# Designing a minibinder against a HIT family protein

How can a small protein hold on to a surface that mixes charged side chains with oily ones? Charges give up water reluctantly, while oily groups need a partner of matching shape. Our target, a HIT family protein from Clostridium thermarum, poses both problems to a 68-residue minibinder. Every structure and binding change here is a computer's prediction, not an observation.

Target sequence: MENCFICKKHKGENNASDFKIYEDQAVAIYHLDPGEGEVYLGYVFIEVKRHIPGLADMNDEESCAVGRMMKRTSAVYMKEFPVEHVYSFVIGHNIPHLHFHIVPRYKGSPREYWGVKVDEWPEAPRGNREAVLKFCSKLSALINAE

Starting binder: MTYLEEELERLSDEELRDILAYYANGRRGFRKLSPSLRRLVRSMHPAYIADIQKAIRRILERRAARRR

A model of the two together, with the target as the first chain:
């Protein structure tokens, strides 16, 4: 709990908290924190707010909120960005607090980079802190207009 | 993070700078990393990118201070 990266983020206790896009009673969405470098734009996490380790631990309210926000985020990506596909995966063994990676595949992405490695594509849209905050503002406005 | 910092402390200055460059370039230079560094960065959760950068800078600064 006190040492959980995601719990700390949700309490505003680390720099990753700056990249919030969405929040309700069950889940929150954050963009990946670029630190002092760059990251793949649109790499977001849908995070369950309660500290639970895995999929089987969700209650019905949480599972519905996750499904709703996976659909809403993906629909916004497909409609408002040059995105052709959205990847969703759960791993969690290094951070045992349930979170879903939601990662867009931009049009023009070579097939050799498809899948969980899509953010390694050299020509992919990337941004520093300023660009990520701008992306977060745009995505947040679009997600909340739904 | 303590275990991750211990792993980073075992790396040479050149290896640490390679990881910094990798993250500075948004992870686009994966194929330019040595095989051991590829395995290491693949084991690190992307959410820790900022913390890893800070830890590496801290290590490099400490090593530079010792050489003066």
């Amino acid at each position: 709990m006190e040492n959980c990266f995601i719990c700390k983020k949700h309490k505003g206790e680390n720099n990753a908290s700056d990249f919030k896009i969405y929040e309700d009673q069950a889940v929150a969405i954050y963009h990946l924190d670029p630190g002092e470098g760059e990251v793949y734009l649109g790499y977001v996490f849908i995070e369950v707010k309660r500290h639970i380790p895995g999929l089987a631990d969700m209650n019905d309210e949480e599972s519905c909120a996750v499904g709703r926000m996976m659909k809403r985020t993906s629909a916004v990506y497909m409609k408002e960005f040059p995105v052709e596909h959205v990847y969703s995966f759960v791993i969690g063994h290094n951070i045992p607090h349930l979170h879903f990676h939601i990662v867009p595949r931009y049009k023009g992405s070579p097939r050799e980079y498809w899948g969980v490695k899509v953010d390694e594509w050299p020509e992919a849209p990337r941004g520093n802190r300023e660009a990520v905050l701008k992306f977060c503002s745009k995505l947040s406005a679009l997600i909340n207009a739904e | 993070m303590t275990y991750l910092e211990e792993e980073l402390e075992r790396l040479s200055d050149e290896e640490l700078r390679d990881i910094l460059a990798y993250y500075a370039n948004g992870r686009r230079g994966f194929r330019k990393l040595s095989p051991s560094l590829r395995r290491l960065v693949r084991s690190m959760h992307p959410a820790y990118i900022a913390d890893i950068q800070k830890a590496i800078r801290r290590i490099l600064e400490r090593r530079a201070a010792r050489r003066r």

Each step makes replacements in the best binder so far, called the template. The first template has no reliably modelled position on the target.

## The binder's loops and adjoining helices

Step 1. Are G26→K and D51→F together positive, negative or null for affinity?

Result: Negative, by prediction. The binder's loop gains a charge and its helix 4 trades an acid for a ring. Neither version docks convincingly, so contacts cannot explain the decline. The template stays.

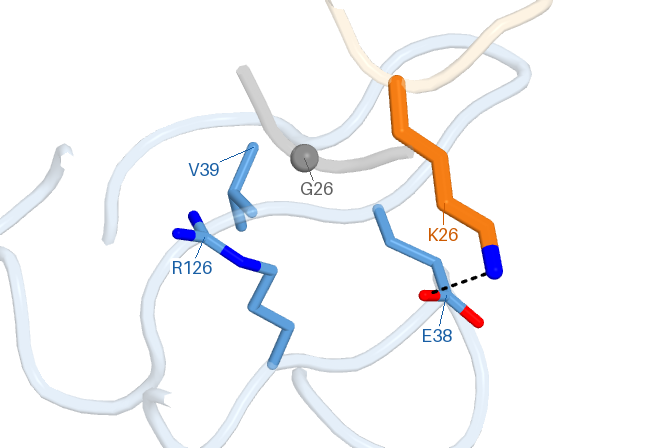
Binder G26→K near target E38, V39 and R126, with the old side chain gray, the new one orange and target residues blue. Throughout, dashed lines are the polar contacts of just the one model drawn; the text counts only contacts that most of the models share.

Step 2. Does the variant with R31→E and Y48→F bind less well than the template?

Result: No, it is predicted to bind better, and becomes the template. A defined complex appears, with binder loop residue F48 against target F5 and I95, while binder E31 makes no lasting contact. Shedding a hydroxyl plausibly suits this oily patch, though the charge reversal could help indirectly.

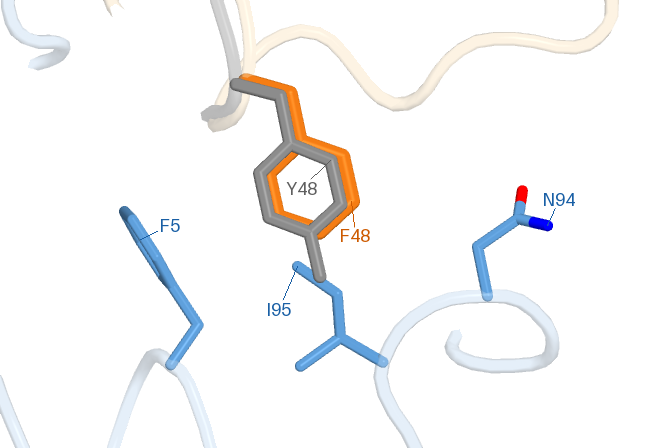
Binder Y48→F beside target F5, N94 and I95.

Step 3. What verdict describes the effect of A24→L with R28→K?

Result: Improvement, and the predicted gain is large. In binder helix 2, L24 keeps the backbone hydrogen bond to target E38 and adds contact with target E36. In the following loop, K28 still touches target P122 but gives up arginine's salt bridge to target E38, its hydrogen bond to P122's backbone and its closeness to the positive target R126. Added packing or reduced repulsion could be responsible. Both replacements carry forward.

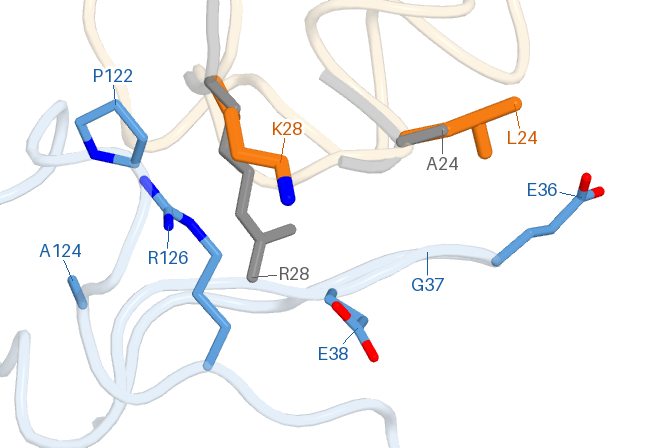
Binder A24→L and R28→K with target E36, E38, P122 and R126.

## Facing the target's acids and aromatic rings

Step 4. Would R27→F, F30→Y and A50→S make a stronger or weaker candidate?

Result: Much weaker, the model suggests, and it can no longer place the binder. In the template, binder R27 forms salt bridges with target D119 and E120, binder F30 grazes E120, and binder A50 rests on target D33. Phenylalanine cannot pair with acids, a likely cost, though it is not tested alone.

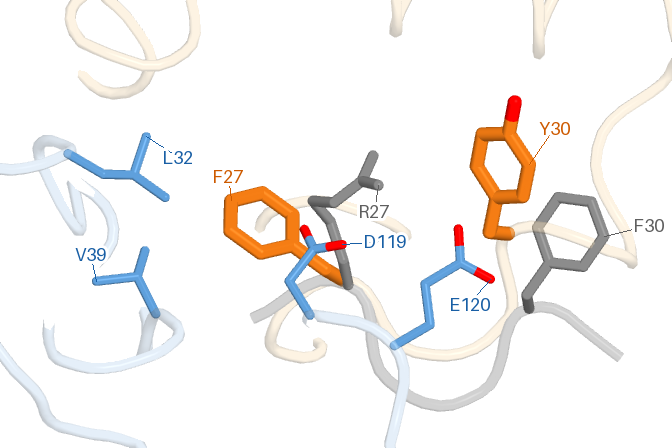
Binder R27→F and F30→Y near target D119 and E120.

Step 5. In deciding what to keep, should we expect worse binding from L24→A with F48→Y?

Result: Yes, far worse by prediction, with no dependable docking. These reversions shorten the side chain touching target E36 and put a hydroxyl back beside target F5 and I95. Burying that polar group may be costly, but the two effects cannot be separated. We keep the template.

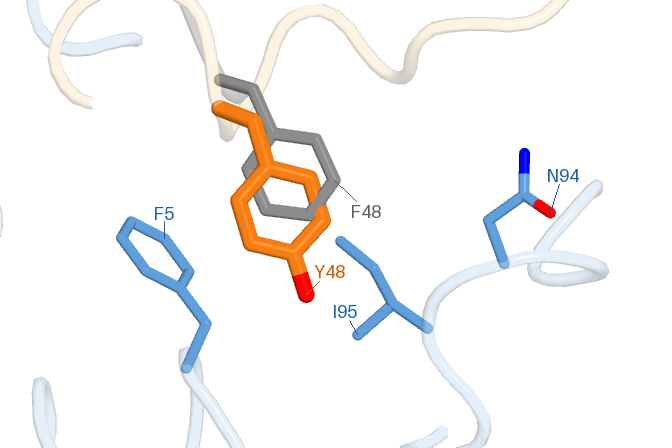
Binder F48→Y with target F5, N94 and I95.

Step 6. How does the variant with R27→I, K28→L and A47→F compare with the template?

Result: It is predicted to bind far more weakly, and its placement becomes uncertain. The binder loses the charge facing target D119 and E120, and the lysine lying on target P122. Its small loop residue A47, already against target F45, becomes a ring that may not fit.

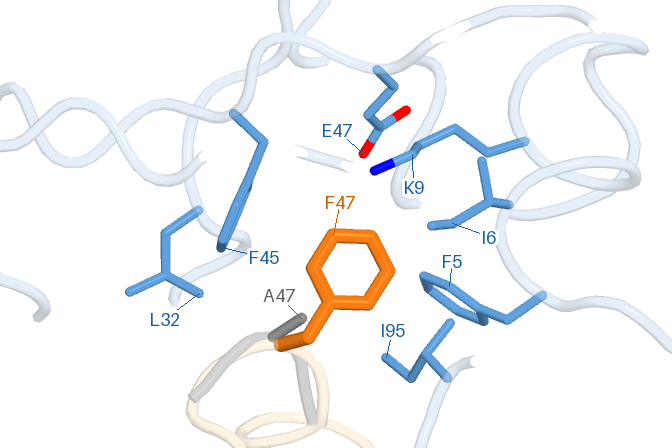
Binder A47→F among target F5, L32, F45 and I95.

Step 7. Are H45→D and A47→G together positive, negative or null for affinity?

Result: Positive, the model predicts, and both enter the template. Binder H45 lay against target F45, I95 and H99, hydrogen bonding to target H99 and H101. The shorter D45 keeps a bond to H101 and adds one from its backbone to target N94, while binder G47 only skims target F45 and its surroundings. Binder P46 now reaches target I91 and binder Y3 bonds to N94, although binder F48 leaves target F5. Smaller residues may let this loop settle differently.

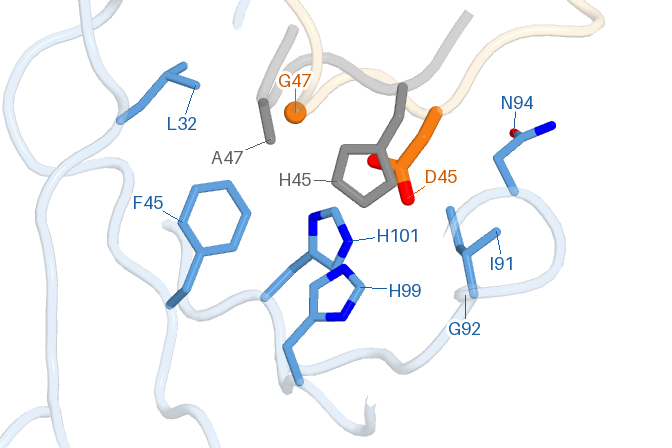
Binder H45→D and A47→G near target F45, N94, H99 and H101.

Step 8. Does the variant with R27→N, F30→E and D51→Y bind less well than the template?

Result: Yes, far less well in the model, which finds no trustworthy arrangement. Binder N27 cannot form salt bridges with target D119 and E120, and binder E30 brings another acid near E120. Both plausibly hurt, though helix 4 also changes where binder D51 touched target F5.

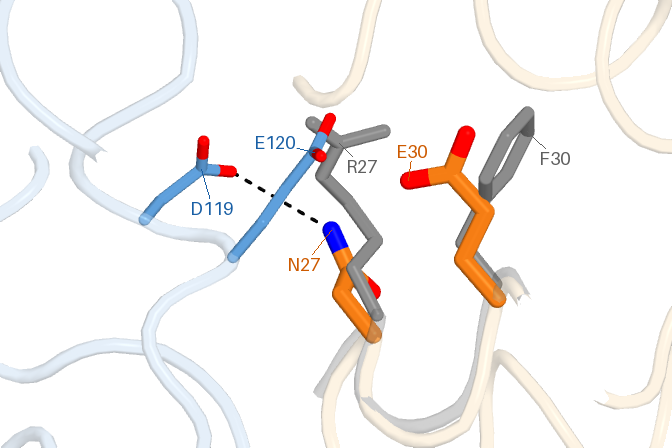
Binder R27→N and F30→E facing target D119 and E120.

## Around the binder's helix 4

Step 9. What verdict sums up K28→F with Q53→E?

Result: Decline, predicted to be steep, with the docking unresolved. Binder K28 lay along target P122 and R126, and binder Q53 hydrogen bonded to the backbone of target P34 and E36. Glutamate lacks glutamine's donor group and may repel E36, although the new ring at binder position 28 could also be responsible.

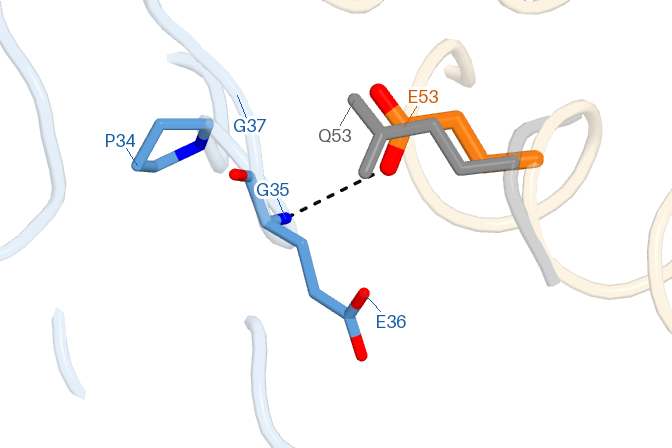
Binder Q53→E beside the target loop from P34 to G37.

Step 10. Would I49→R with R57→H make a stronger or weaker candidate?

Result: Much weaker, by prediction, and no clear complex emerges. Binder I49, just before helix 4, touched the oily target L32 and V39, an awkward setting for a long charged side chain. Binder R57 formed a salt bridge with target E36, which a shorter, mostly neutral histidine is unlikely to preserve.

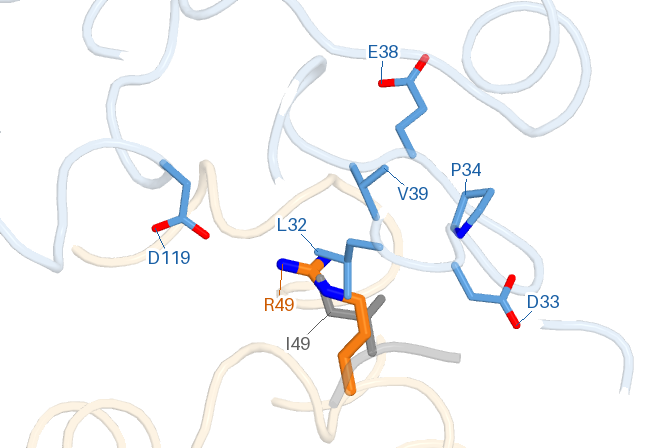
Binder I49→R near target L32, V39 and D119.

Step 11. Should we expect worse binding from Y3→W, A50→L and Q53→S?

Result: Yes, far worse in the model, although the binder still docks. In binder helix 1, W3 loses tyrosine's hydrogen bond to target N94. Binder L50 touches target D33 as alanine did, but S53 seems too short to reach the backbone of target P34 and E36. Binder contacts with target E36, V39 and I91 also lapse, and new hydrogen bonds from binder S43 and D45 apparently do not compensate.

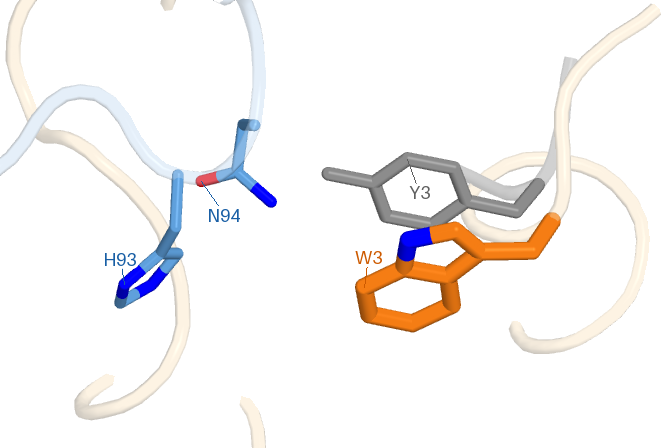
Binder Y3→W beside target H93 and N94.

Step 12. How does the variant with M44→H, D45→N and Q53→Y compare with the template?

Result: Its predicted binding is far weaker, with no reliable placement. Binder M44 only brushed target N94, whereas binder D45 hydrogen bonded to N94 and target H101. Neutralizing that acid may matter, as may swapping binder Q53's amide for a bulky ring against the target backbone.

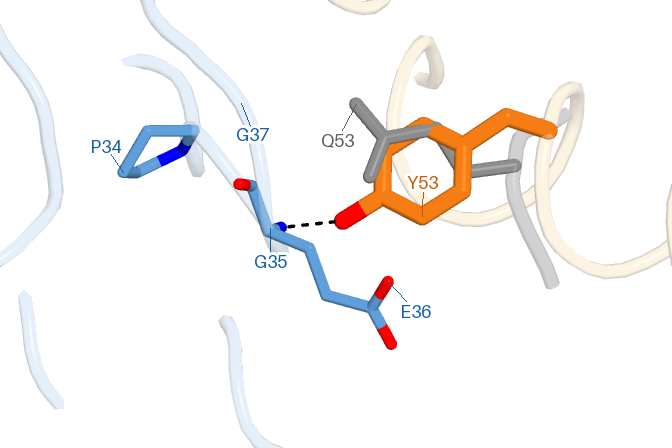
Binder Q53→Y against target P34, G35, E36 and G37.

## The binder's helix 2 and the loop after it

Step 13. Are Y22→M and F30→I together positive, negative or null for affinity?

Result: Negative, according to the prediction. Binder M22 loses tyrosine's hydrogen bond to target E120, while binder I30 presses on that acid more than phenylalanine did. Trading a polar partner for an oily one may suit E120 poorly. The template stands.

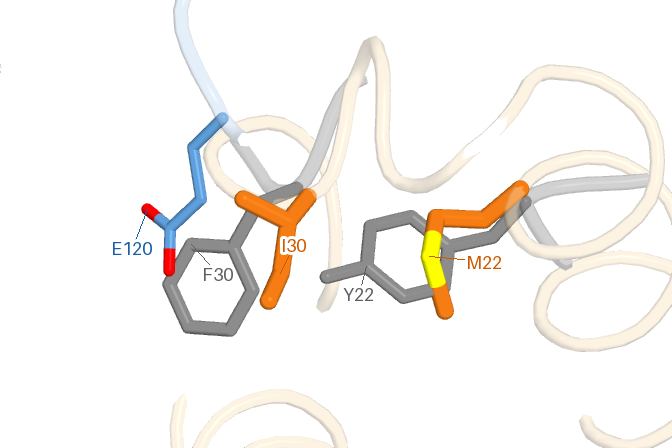
Binder Y22→M and F30→I around target E120.

Step 14. Does the variant with R27→K, K28→R and I49→S bind less well than the template?

Result: No, it is predicted to bind better, and all three carry forward. Binder K27 keeps the salt bridge to target D119 and still touches E120. Binder R28 regains its bridge to target E38, despite the nearby target R126. Since step 3 improved with the opposite swap, neither arginine nor lysine is clearly superior there.

Binder S49 only skims target L32 and V39, while binder P46 gains contact with target F89 and V116, perhaps because a smaller neighbor makes room. The hydrogen bonds from binder Y3 and Y22 disappear, so neither seems essential.

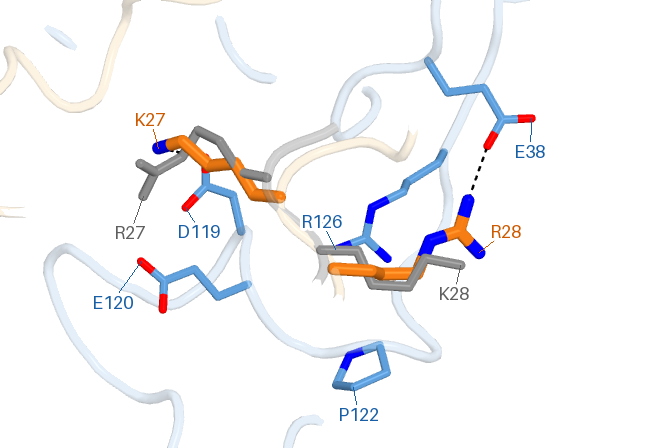
Binder R27→K and K28→R with target E38, D119, E120, P122 and R126.

Step 15. What verdict describes the effect of I19→V with G29→N?

Result: Decline, the model predicts. Neither binder position holds a contact with the target before or after, so there is no direct explanation. Binder P46 does lose target F89 and I91, hinting at a shift in how the binder sits.

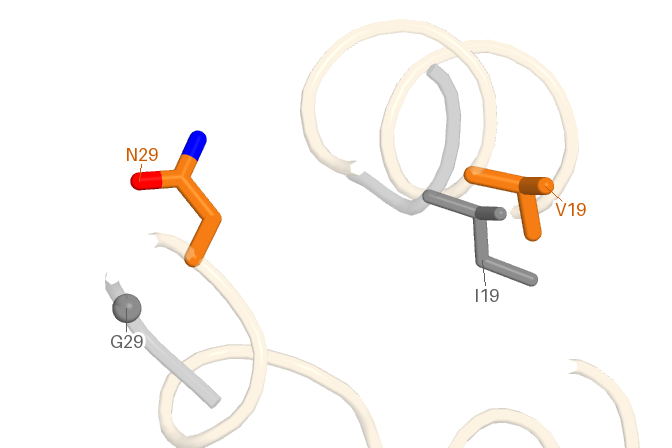
Binder I19→V and G29→N, with no target residue close enough to draw.

Step 16. Would Y23→Q, L24→M and F30→H make a stronger or weaker candidate?

Result: Much weaker, by prediction, despite little local change. Binder Q23 grazes target E38 as tyrosine did, M24 keeps leucine's contacts, and H30 gains contact with target E120. The clearest loss is distant: binder P46 leaves target F89, I91 and V116, which may account for the drop.

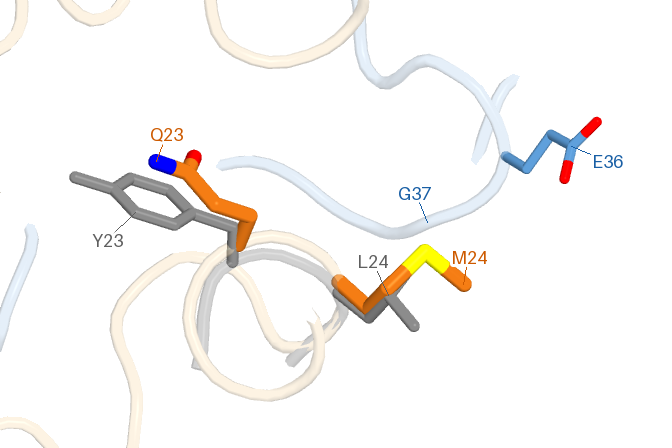
Binder L24→M and Y23→Q near target E36 and G37.

## What this target wants

The best design is the template from step 14, predicted to bind far better than the start through a confidently modelled interface. It carries A24→L, R27→K, R31→E, H45→D, A47→G, Y48→F and I49→S, with position 28 back at arginine.

Final binder: MTYLEEELERLSDEELRDILAYYLNGKRGFEKLSPSLRRLVRSMDPGFSADIQKAIRRILERRAARRR

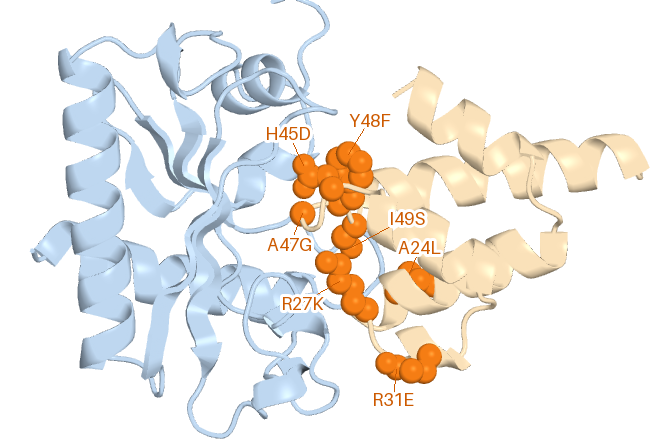
The final complex, with the target pale blue, the binder pale orange and side chains that differ from the start as orange spheres.

Because the replacements come in groups, these lessons are inferences. The predictions favor positive side chains facing the target's acids: binder K27 with D119, R28 with E38, R42 with E120 and R57 with E36. Along the target loop from D33 to E38, they favor binder L24 and A50 for packing, backbone hydrogen bonds from L24 and G26, and an amide at Q53.

Against the target's oily surfaces, they favor binder P46 on F89, I91 and V116, and binder F48 on I95 and N94, with the smaller D45, G47 and S49 alongside. They disfavor designs that remove the positive charge at binder positions 27, 28 or 57, replace Q53, restore the hydroxyl at 48, or put large side chains at 47 or 49.